# Mutating a helical minibinder against a Ceratobasidium nucleic acid-binding protein

The binder covers a surface made mostly of β-strands, where valine, leucine, methionine and tyrosine side chains lie alongside glutamate and lysines. This surface belongs to a nucleic acid-binding protein from Ceratobasidium sp. AG-Ba.

Target sequence: MLAAALRTARLNARPHTPAARGFARLTIVGHLGADPEIRTTKTDRQYMSYIVATKGRLPPPAPDGTRQEPTTTWHRVYAFNESQAEYLQKLTKGSLVYVEAEYELREPVSGASPDSPEAQRQVFLRQEKIMLLKRSERSGERE

Starting binder, 76 residues: GEEEEENEFMQEMFQKLYDILEKNFKKGLSDDELYRKTMEELMEAVGGKLSPEAFERQFRRFYTALLYFMYQEENQ

Predicted complex (target, then binder):
């Protein structure tokens, strides 16, 4: 039990590789925007996909003085570790989660329609760790 | 299995950390007092299952992110 937690903590806390490669990691704390979904790659490999919502800073008032809502950012995260698929399937929309993800910025796809998402650089987040902070309101009380 | 048990322990520790930090955050402690009090209470709740070094490493990793989240909620 404890040995796996220790190894995971050491890897996350102290990037130490003989190959001396750099890394980019994003930490997200926010609410699931929907229940995690099972997806399948073109090569029949299963993975999980989910969205974590975070709110930005409170914007200034509108010109008429009306208070404005913060923008919500929706972070799509992909999880390829099959051992966590059952755990992820038990999570529900609205659950408060902590996520550590590898961050990659993918180049635009050549020839893509100018209005398509593929015409822009895209953020790709690969889950390394997910922890449940609080269950969704559907299964429990508000904090 | 062993992986499920390890996930359950880490999940329990993480949830306890969140609850303890939330409680102590509301007390208006200084940053240093908040850190030390929260670490001590979590160690009492789950201590003995991790080495002191492993415990501190896990604590520091999660504490900073959760504290930042608490400040963001306070400013909403």
């Amino acid at each position: 039990m404890l040995a796996a937690a220790l190894r995971t903590a050491r890897l996350n806390a102290r990037p130490h590789t003989p190959a001396a490669r750099g890394f980019a990691r994003l930490t997200i704390v926010g609410h699931l925007g929907a229940d995690p979904e099972i997806r399948t790659t073109k090569t029949d490999r299963q993975y999980m996909s989910y969205i974590v919502a975070t709110k930005g800073r409170l914007p200034p008032p509108a010109p008429d003085g009306t208070r404005q809502e913060p923008t919500t950012t929706w972070h799509r995260v992909y999880a390829f570790n099959e051992s966590q698929a059952e755990y992820l399937q038990k999570l529900t929309k609205g659950s408060l989660v902590y996520v550590e993800a590898e961050y990659e910025l993918r180049e635009p796809v050549s020839g893509a329609s100018p209005d398509s998402p593929e015409a822009q650089r895209q953020v790709f987040l690969r889950q390394e760790k997910i922890m449940l902070l609080k269950r969704s309101e559907r299964s429990g009380e508000r904090e | 299995g062993e992986e499920e048990e390890e996930n359950e322990f880490m999940q329990e520790m993480f949830q306890k950390l969140y609850d303890i930090l939330e409680k102590n955050f509301k007390k208006g402690l200084s940053d240093d007092e908040l850190y030390r009090k929260t670490m001590e209470e979590l160690m009492e709740a789950v201590g003995g299952k991790l080495s002191p070094e492993a415990f501190e490493r896990q604590f520091r990793r999660f504490y900073t992110a959760l504290l930042y989240f608490m400040y963001q909620e306070e400013n909403q």

Binder helix 1 meets target Tyr87 and the strand from Met131 to Lys134, while helix 3 lies over target Val29, Leu96, Tyr98 and Glu100. Below, residues belong to the binder unless assigned to the target. All structures and binding changes are computed predictions, with nothing measured experimentally.

## Step 1: F9L/R57K/F69Y

Phe69 in helix 3 rests on target Val29 and Leu96, while Phe9 and Arg57 have no lasting target contact. Predicted affinity is about the same, so the starting design stays. Tyr69 keeps both contacts, suggesting room for a hydroxyl on this ring.

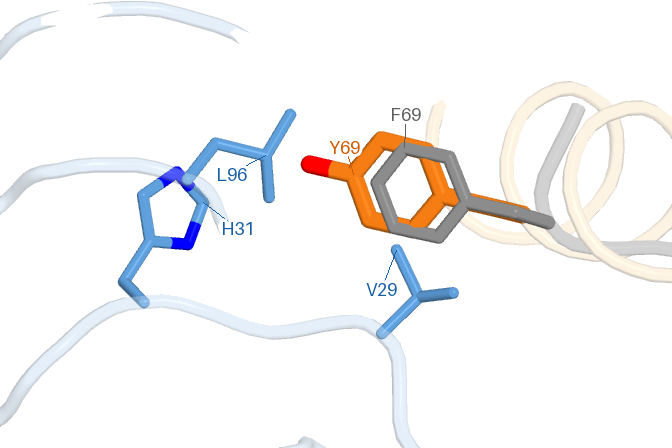
F69Y beside target Val29, His31 and Leu96, with the old side chain gray, the new one orange and target residues blue. The close-ups each come from a single predicted structure, whose polar contacts are dashed; some don't hold up in repeat predictions, and the text doesn't count them.

## Step 2: F9W/Q15H/R61Y

Arg61 forms a salt bridge with target Glu100 but sits near the like charge of target Lys129. Gln15 grazes target Leu132 and Leu133, and Phe9 is off the interface. The model finds binding about equally likely, and the mutations are dropped. Tyr61 hydrogen-bonds to target Thr27, and the binder shifts, losing some helix 1 contacts. Gains and losses may cancel.

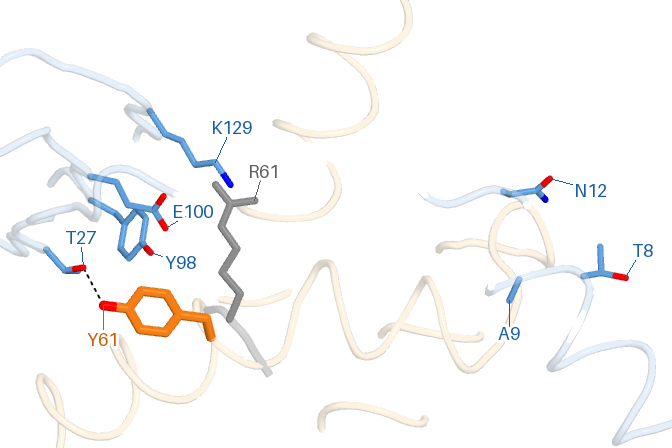
R61Y with target Thr27, Tyr98, Glu100 and Lys129.

## Step 3: E5I/E22H/A65Y

Ala65 sits against target Tyr98, Glu22 brushes target Lys134, and Glu5 has no stable partner. The variant is a comparable predicted binder and is not kept. Tyr65 also reaches target Thr27 in a shifted pose, so extra bulk seems tolerated without clear benefit.

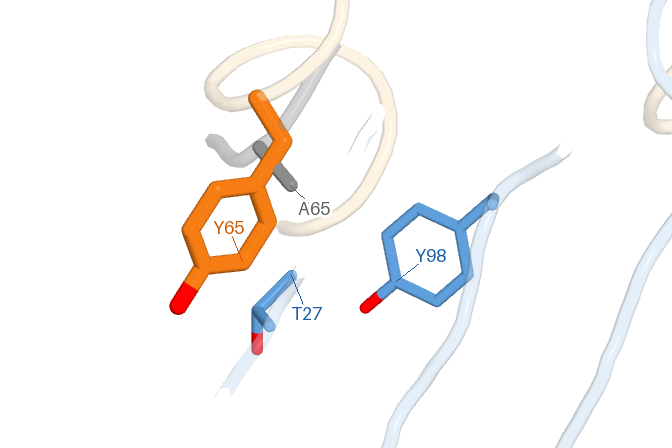
A65Y beside target Thr27 and Tyr98.

## Step 4: N7E/A65E/F69Y

Ala65 touches target Tyr98, Phe69 covers target Val29 and Leu96, and Asn7 is off the interface. This is a better predicted binder and becomes the best design so far. Glu65 adds contact with target Thr27, Tyr69 keeps the old ring's partners, and Gln11 loses its hydrogen bond to the target Leu132 backbone. The binder shifts, perhaps into a better fit, but no single mutation can be credited.

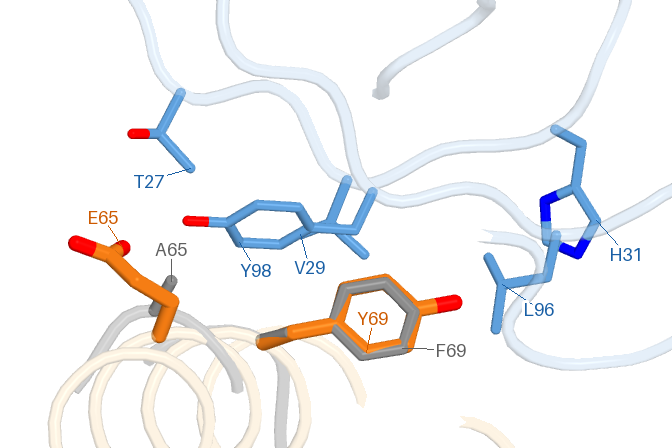
F69Y and A65E with target Thr27, Val29, Leu96 and Tyr98.

## Step 5: Q11E/F14I/Q72I

In helix 1, Gln11 hydrogen-bonds to target Tyr87 and Phe14 lies against target Tyr98, Met131 and Leu133. Gln72 has no lasting contact. Predicted affinity is higher, and all three mutations carry forward.

Ile14 keeps the same hydrophobic partners, and Ile72 only grazes target Lys55. Glu11 and Gln15 now hydrogen-bond to the target Leu132 backbone, while Asp19 forms a salt bridge with target Lys134. Together, the mutations may seat helix 1 better along this strand.

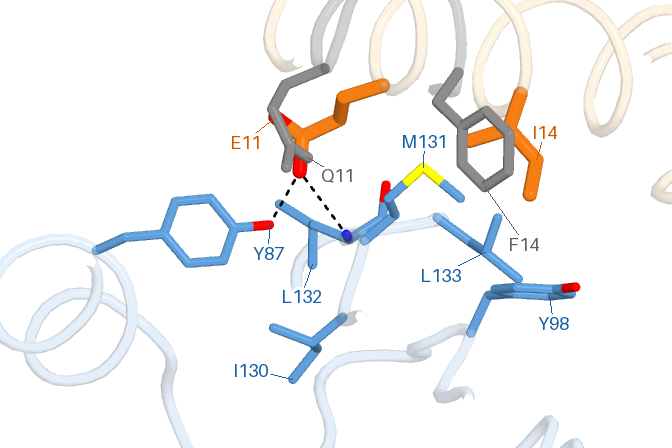
Q11E and F14I with target Tyr87, Tyr98 and Met131 to Leu133.

## Step 6: E11S/F62G/E65K

Glu11 hydrogen-bonds to target Tyr87 and Leu132, Phe62 rests on target Tyr98 and Met131, and Glu65 touches target Thr27 and Tyr98. By the model, the variant is far less likely to bind, and it is discarded. Lys65 keeps its neighbours, but Ser11 loses the hydrogen bonds and Gly62 the packing. Either loss could matter, and glycine may also destabilize helix 3.

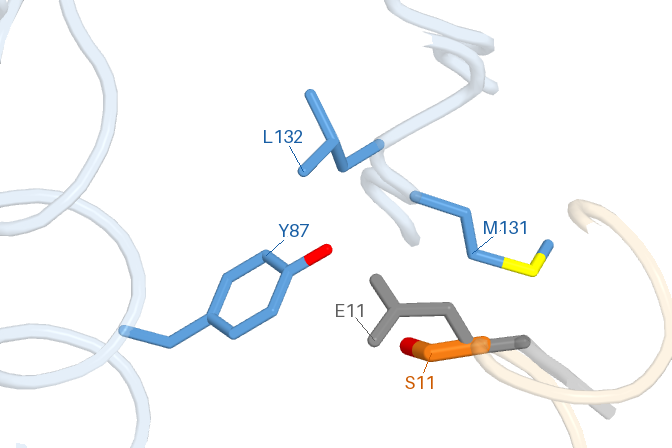
E11S beside target Tyr87, Met131 and Leu132.

## Step 7: I14D/E65Y/Q76Y

Ile14 contacts target Tyr98, Met131 and Leu133, and Glu65 meets target Thr27 and Tyr98. The backbone of the terminal Gln76 hydrogen-bonds to target Arg67. Predicted affinity is much lower, so nothing is kept. The model cannot place this binder reliably, leaving no contacts to interpret. Burying a charged aspartate among hydrophobic groups is a plausible cause, though it is not isolated.

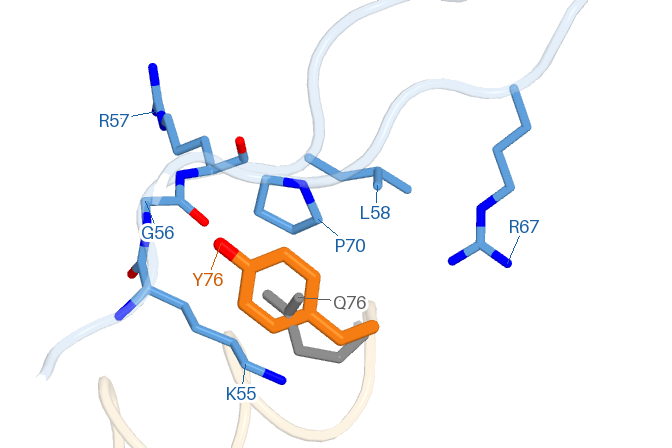
Q76Y, with the variant laid onto the earlier design's pose, near target Gly56, Leu58, Arg67 and Pro70.

## Step 8: F62H

Phe62 presses its ring against target Tyr98 and Met131. This mutation alone gives a far poorer predicted binder, and phenylalanine stays. His62 hydrogen-bonds to target Tyr98 but loses target Met131, while Glu65 gains hydrogen bonds to target Thr27 and Tyr98. These polar contacts apparently cannot replace a larger, nonpolar ring.

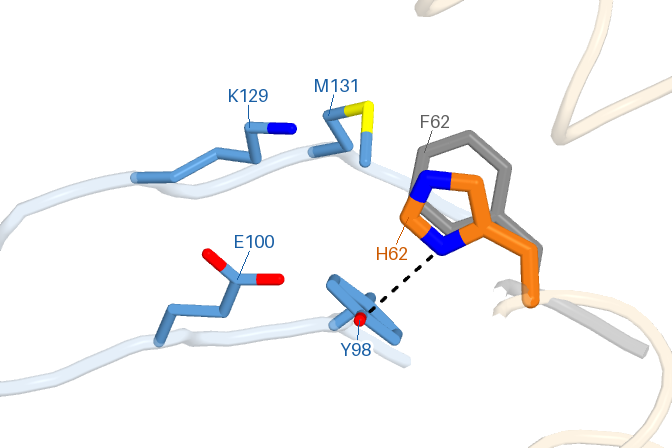
F62H with target Tyr98, Glu100, Lys129 and Met131.

## Step 9: E65L

Glu65 lies against target Thr27 and Tyr98. Predicted affinity hardly moves, leaving the best design so far in place. Leu65 also reaches target Val29, but Leu66 loses target Leu133, possibly trading one hydrophobic contact for another.

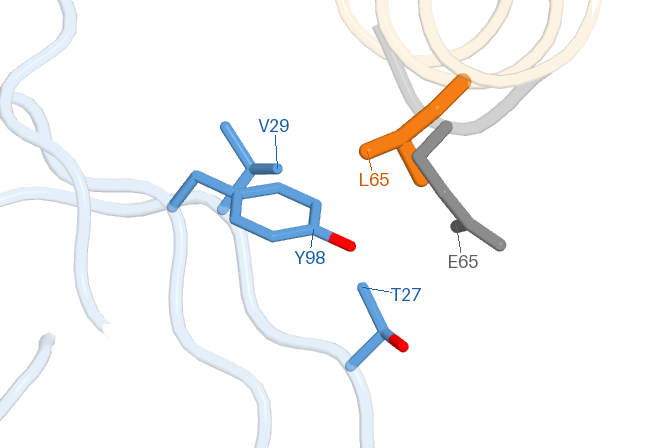
E65L beside target Thr27, Val29 and Tyr98.

## Step 10: Y18F/R61K/Q76Y

Tyr18 touches target Leu96 and Lys134, Arg61 pairs with target Glu100, and the Gln76 backbone bonds to target Arg67. The variant is about as likely to bind, by the model, and is set aside. Lys61 preserves its salt bridge. Tyr76 rests on target Leu58 and Pro70 and hydrogen-bonds to the target Gly56 backbone. However, Phe18 and Asp19 no longer engage target Lys134, which may offset those gains.

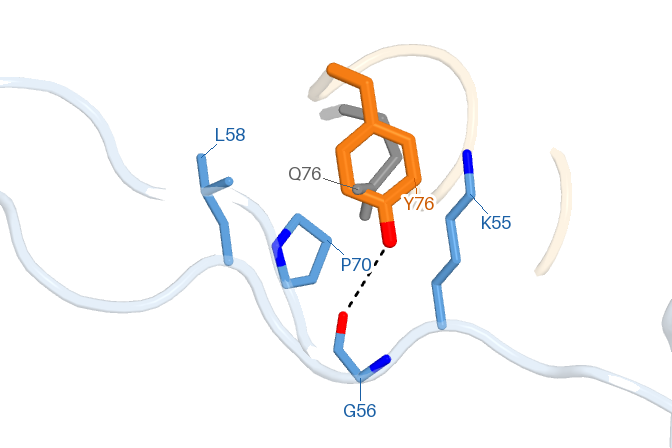
Q76Y with target Lys55, Gly56, Leu58 and Pro70.

## Step 11: F62A

Phe62, which spans target Tyr98 and Met131, is trimmed to a methyl side chain. Predicted affinity is far lower, and the mutation is rejected. Ala62 makes no stable target contact. Since alanine suits helices, lost packing is a likelier explanation than a weakened helix.

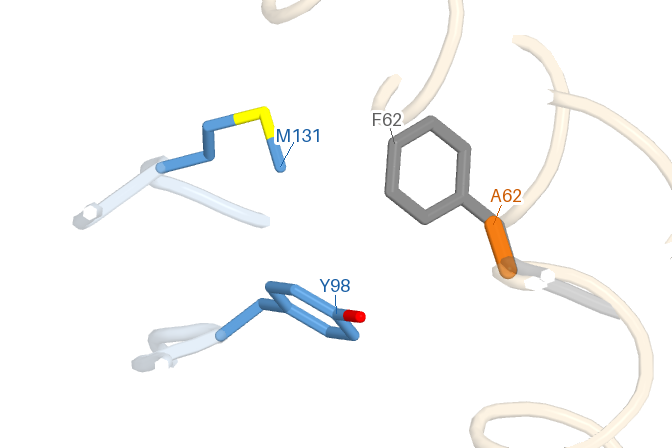
F62A beside target Tyr98 and Met131.

## Step 12: E65A

Glu65, against target Thr27 and Tyr98, returns to the starting alanine. The result is a better predicted binder, now the best design so far. Ala65 touches only target Tyr98, and Leu66 gains target Val29. Leucine removes the charge without this benefit, so small size may help helix 3 settle here. The gain in step 4 may thus come despite Glu65.

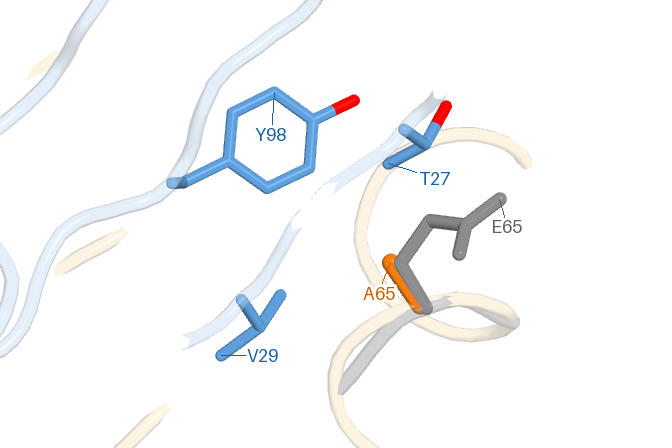
E65A, with the old binder laid onto the new pose, beside target Thr27, Val29 and Tyr98.

## Step 13: D31P/Y35R/G47K

Asp31 and Tyr35 in helix 2 and Gly47 in a loop have no lasting target contacts. Predicted affinity is essentially unchanged, and none is adopted. Although Gln76 picks up target Pro70, the new residues remain off the interface, which probably explains the result.

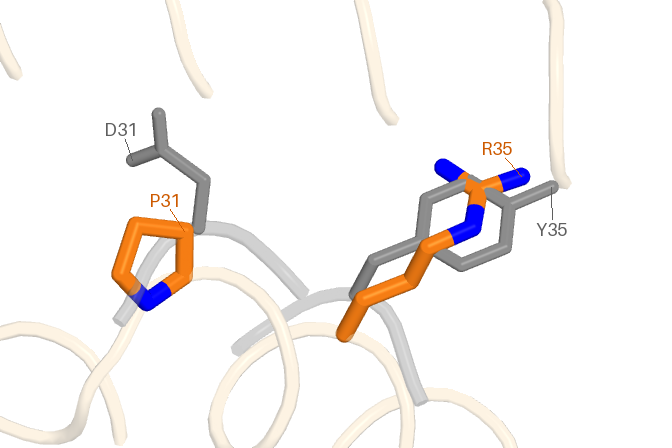
D31P and Y35R, with no target residue close enough to draw.

## Step 14: E11Q/E53L/F62D

Glu11 hydrogen-bonds to target Tyr87 and Leu132, Phe62 covers target Tyr98 and Met131, and Glu53 has no stable partner. The model makes binding much less likely, and the variant is dropped. No dependable bound arrangement emerges. Given the other replacements of Phe62, aspartate there is the leading suspect, although the accompanying mutations may contribute.

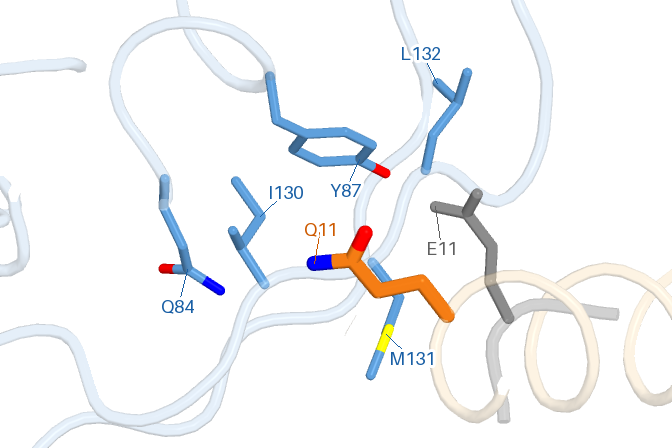
E11Q with target Gln84, Tyr87, Met131 and Leu132.

## Step 15: Y69F

Tyr69 lies over target Val29 and Leu96. Removing its hydroxyl gives a similar predicted binder, so tyrosine stays. Phe69 has the same partners, suggesting that the ring does the work.

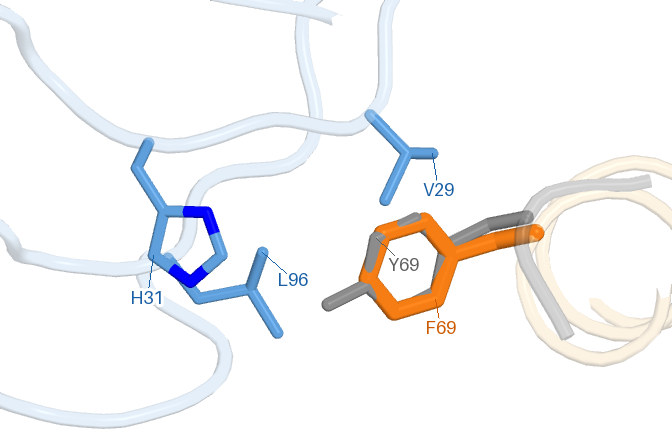
Y69F beside target Val29, His31 and Leu96.

## Step 16: S30G

Ser30 sits in a loop away from the target. Predicted affinity stays level, and serine is retained. Gly30 is also off the interface, where any added flexibility seems to matter little.

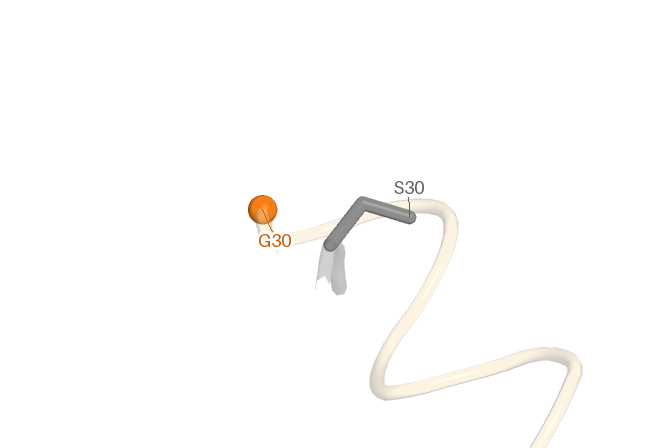
S30G, with no target residue near enough to show.

## Step 17: I14L/D19Y/Y69I

Ile14 touches target Tyr98, Met131 and Leu133, Asp19 pairs with target Lys134, and Tyr69 covers target Val29 and Leu96. This is a much poorer predicted binder and is not kept.

Leu14 retains its partners, but Tyr19 loses the salt bridge and Ile69 loses target Leu96. Ala65 and Leu66 also lose target Tyr98 and Val29, respectively. These losses probably outweigh new salt bridges from Glu5 and Glu6 to target Arg7 and Arg10, though the mutations' effects cannot be separated.

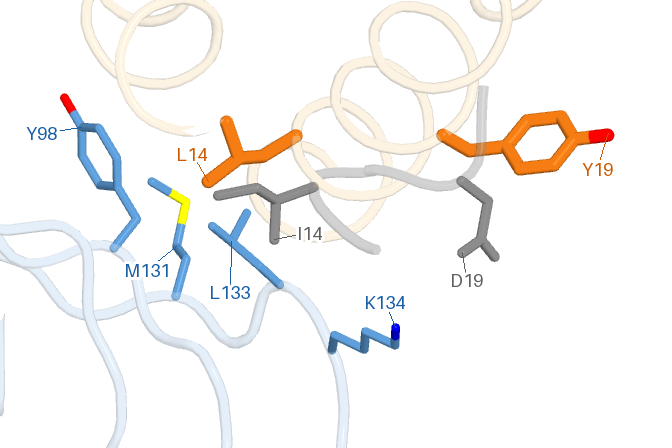
I14L and D19Y with target Tyr98, Met131, Leu133 and Lys134.

## The final design

The overall best comes from step 12. It carries N7E/Q11E/F14I/F69Y/Q72I and is a far better predicted binder than the start, with a confidently modelled interface.

Final sequence: GEEEEEEEFMEEMIQKLYDILEKNFKKGLSDDELYRKTMEELMEAVGGKLSPEAFERQFRRFYTALLYYMYIEENQ

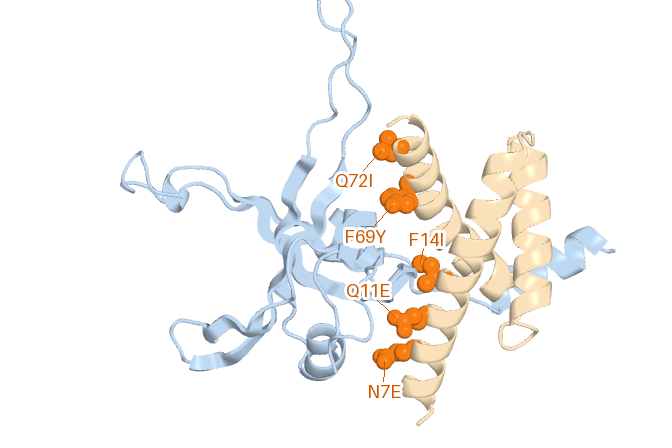
The final complex, with the target pale blue, the binder pale orange and side chains that differ from the start as orange spheres.

## What this target wants

The predictions favor hydrophobic cover over target Tyr98, Met131 and Leu133, supplied by binder Ile14, Phe62 and Leu66. Phe62 has the clearest support, since either histidine or alanine alone sharply lowers predicted affinity. Nearby, the model prefers a small alanine to glutamate at position 65, and accepts tyrosine or phenylalanine at 69 over target Val29 and Leu96.

Around this core, the favored design has polar partners: Glu11 for target Tyr87, Glu11 and Gln15 for the target Leu132 backbone, Asp19 for target Lys134, and a positive side chain at 61 for target Glu100. None of these is tested alone.

The predictions argue against small or polar residues at binder position 62. Less certainly, they also disfavor a charge at 14, and giving up the acid at 19 together with the ring at 69.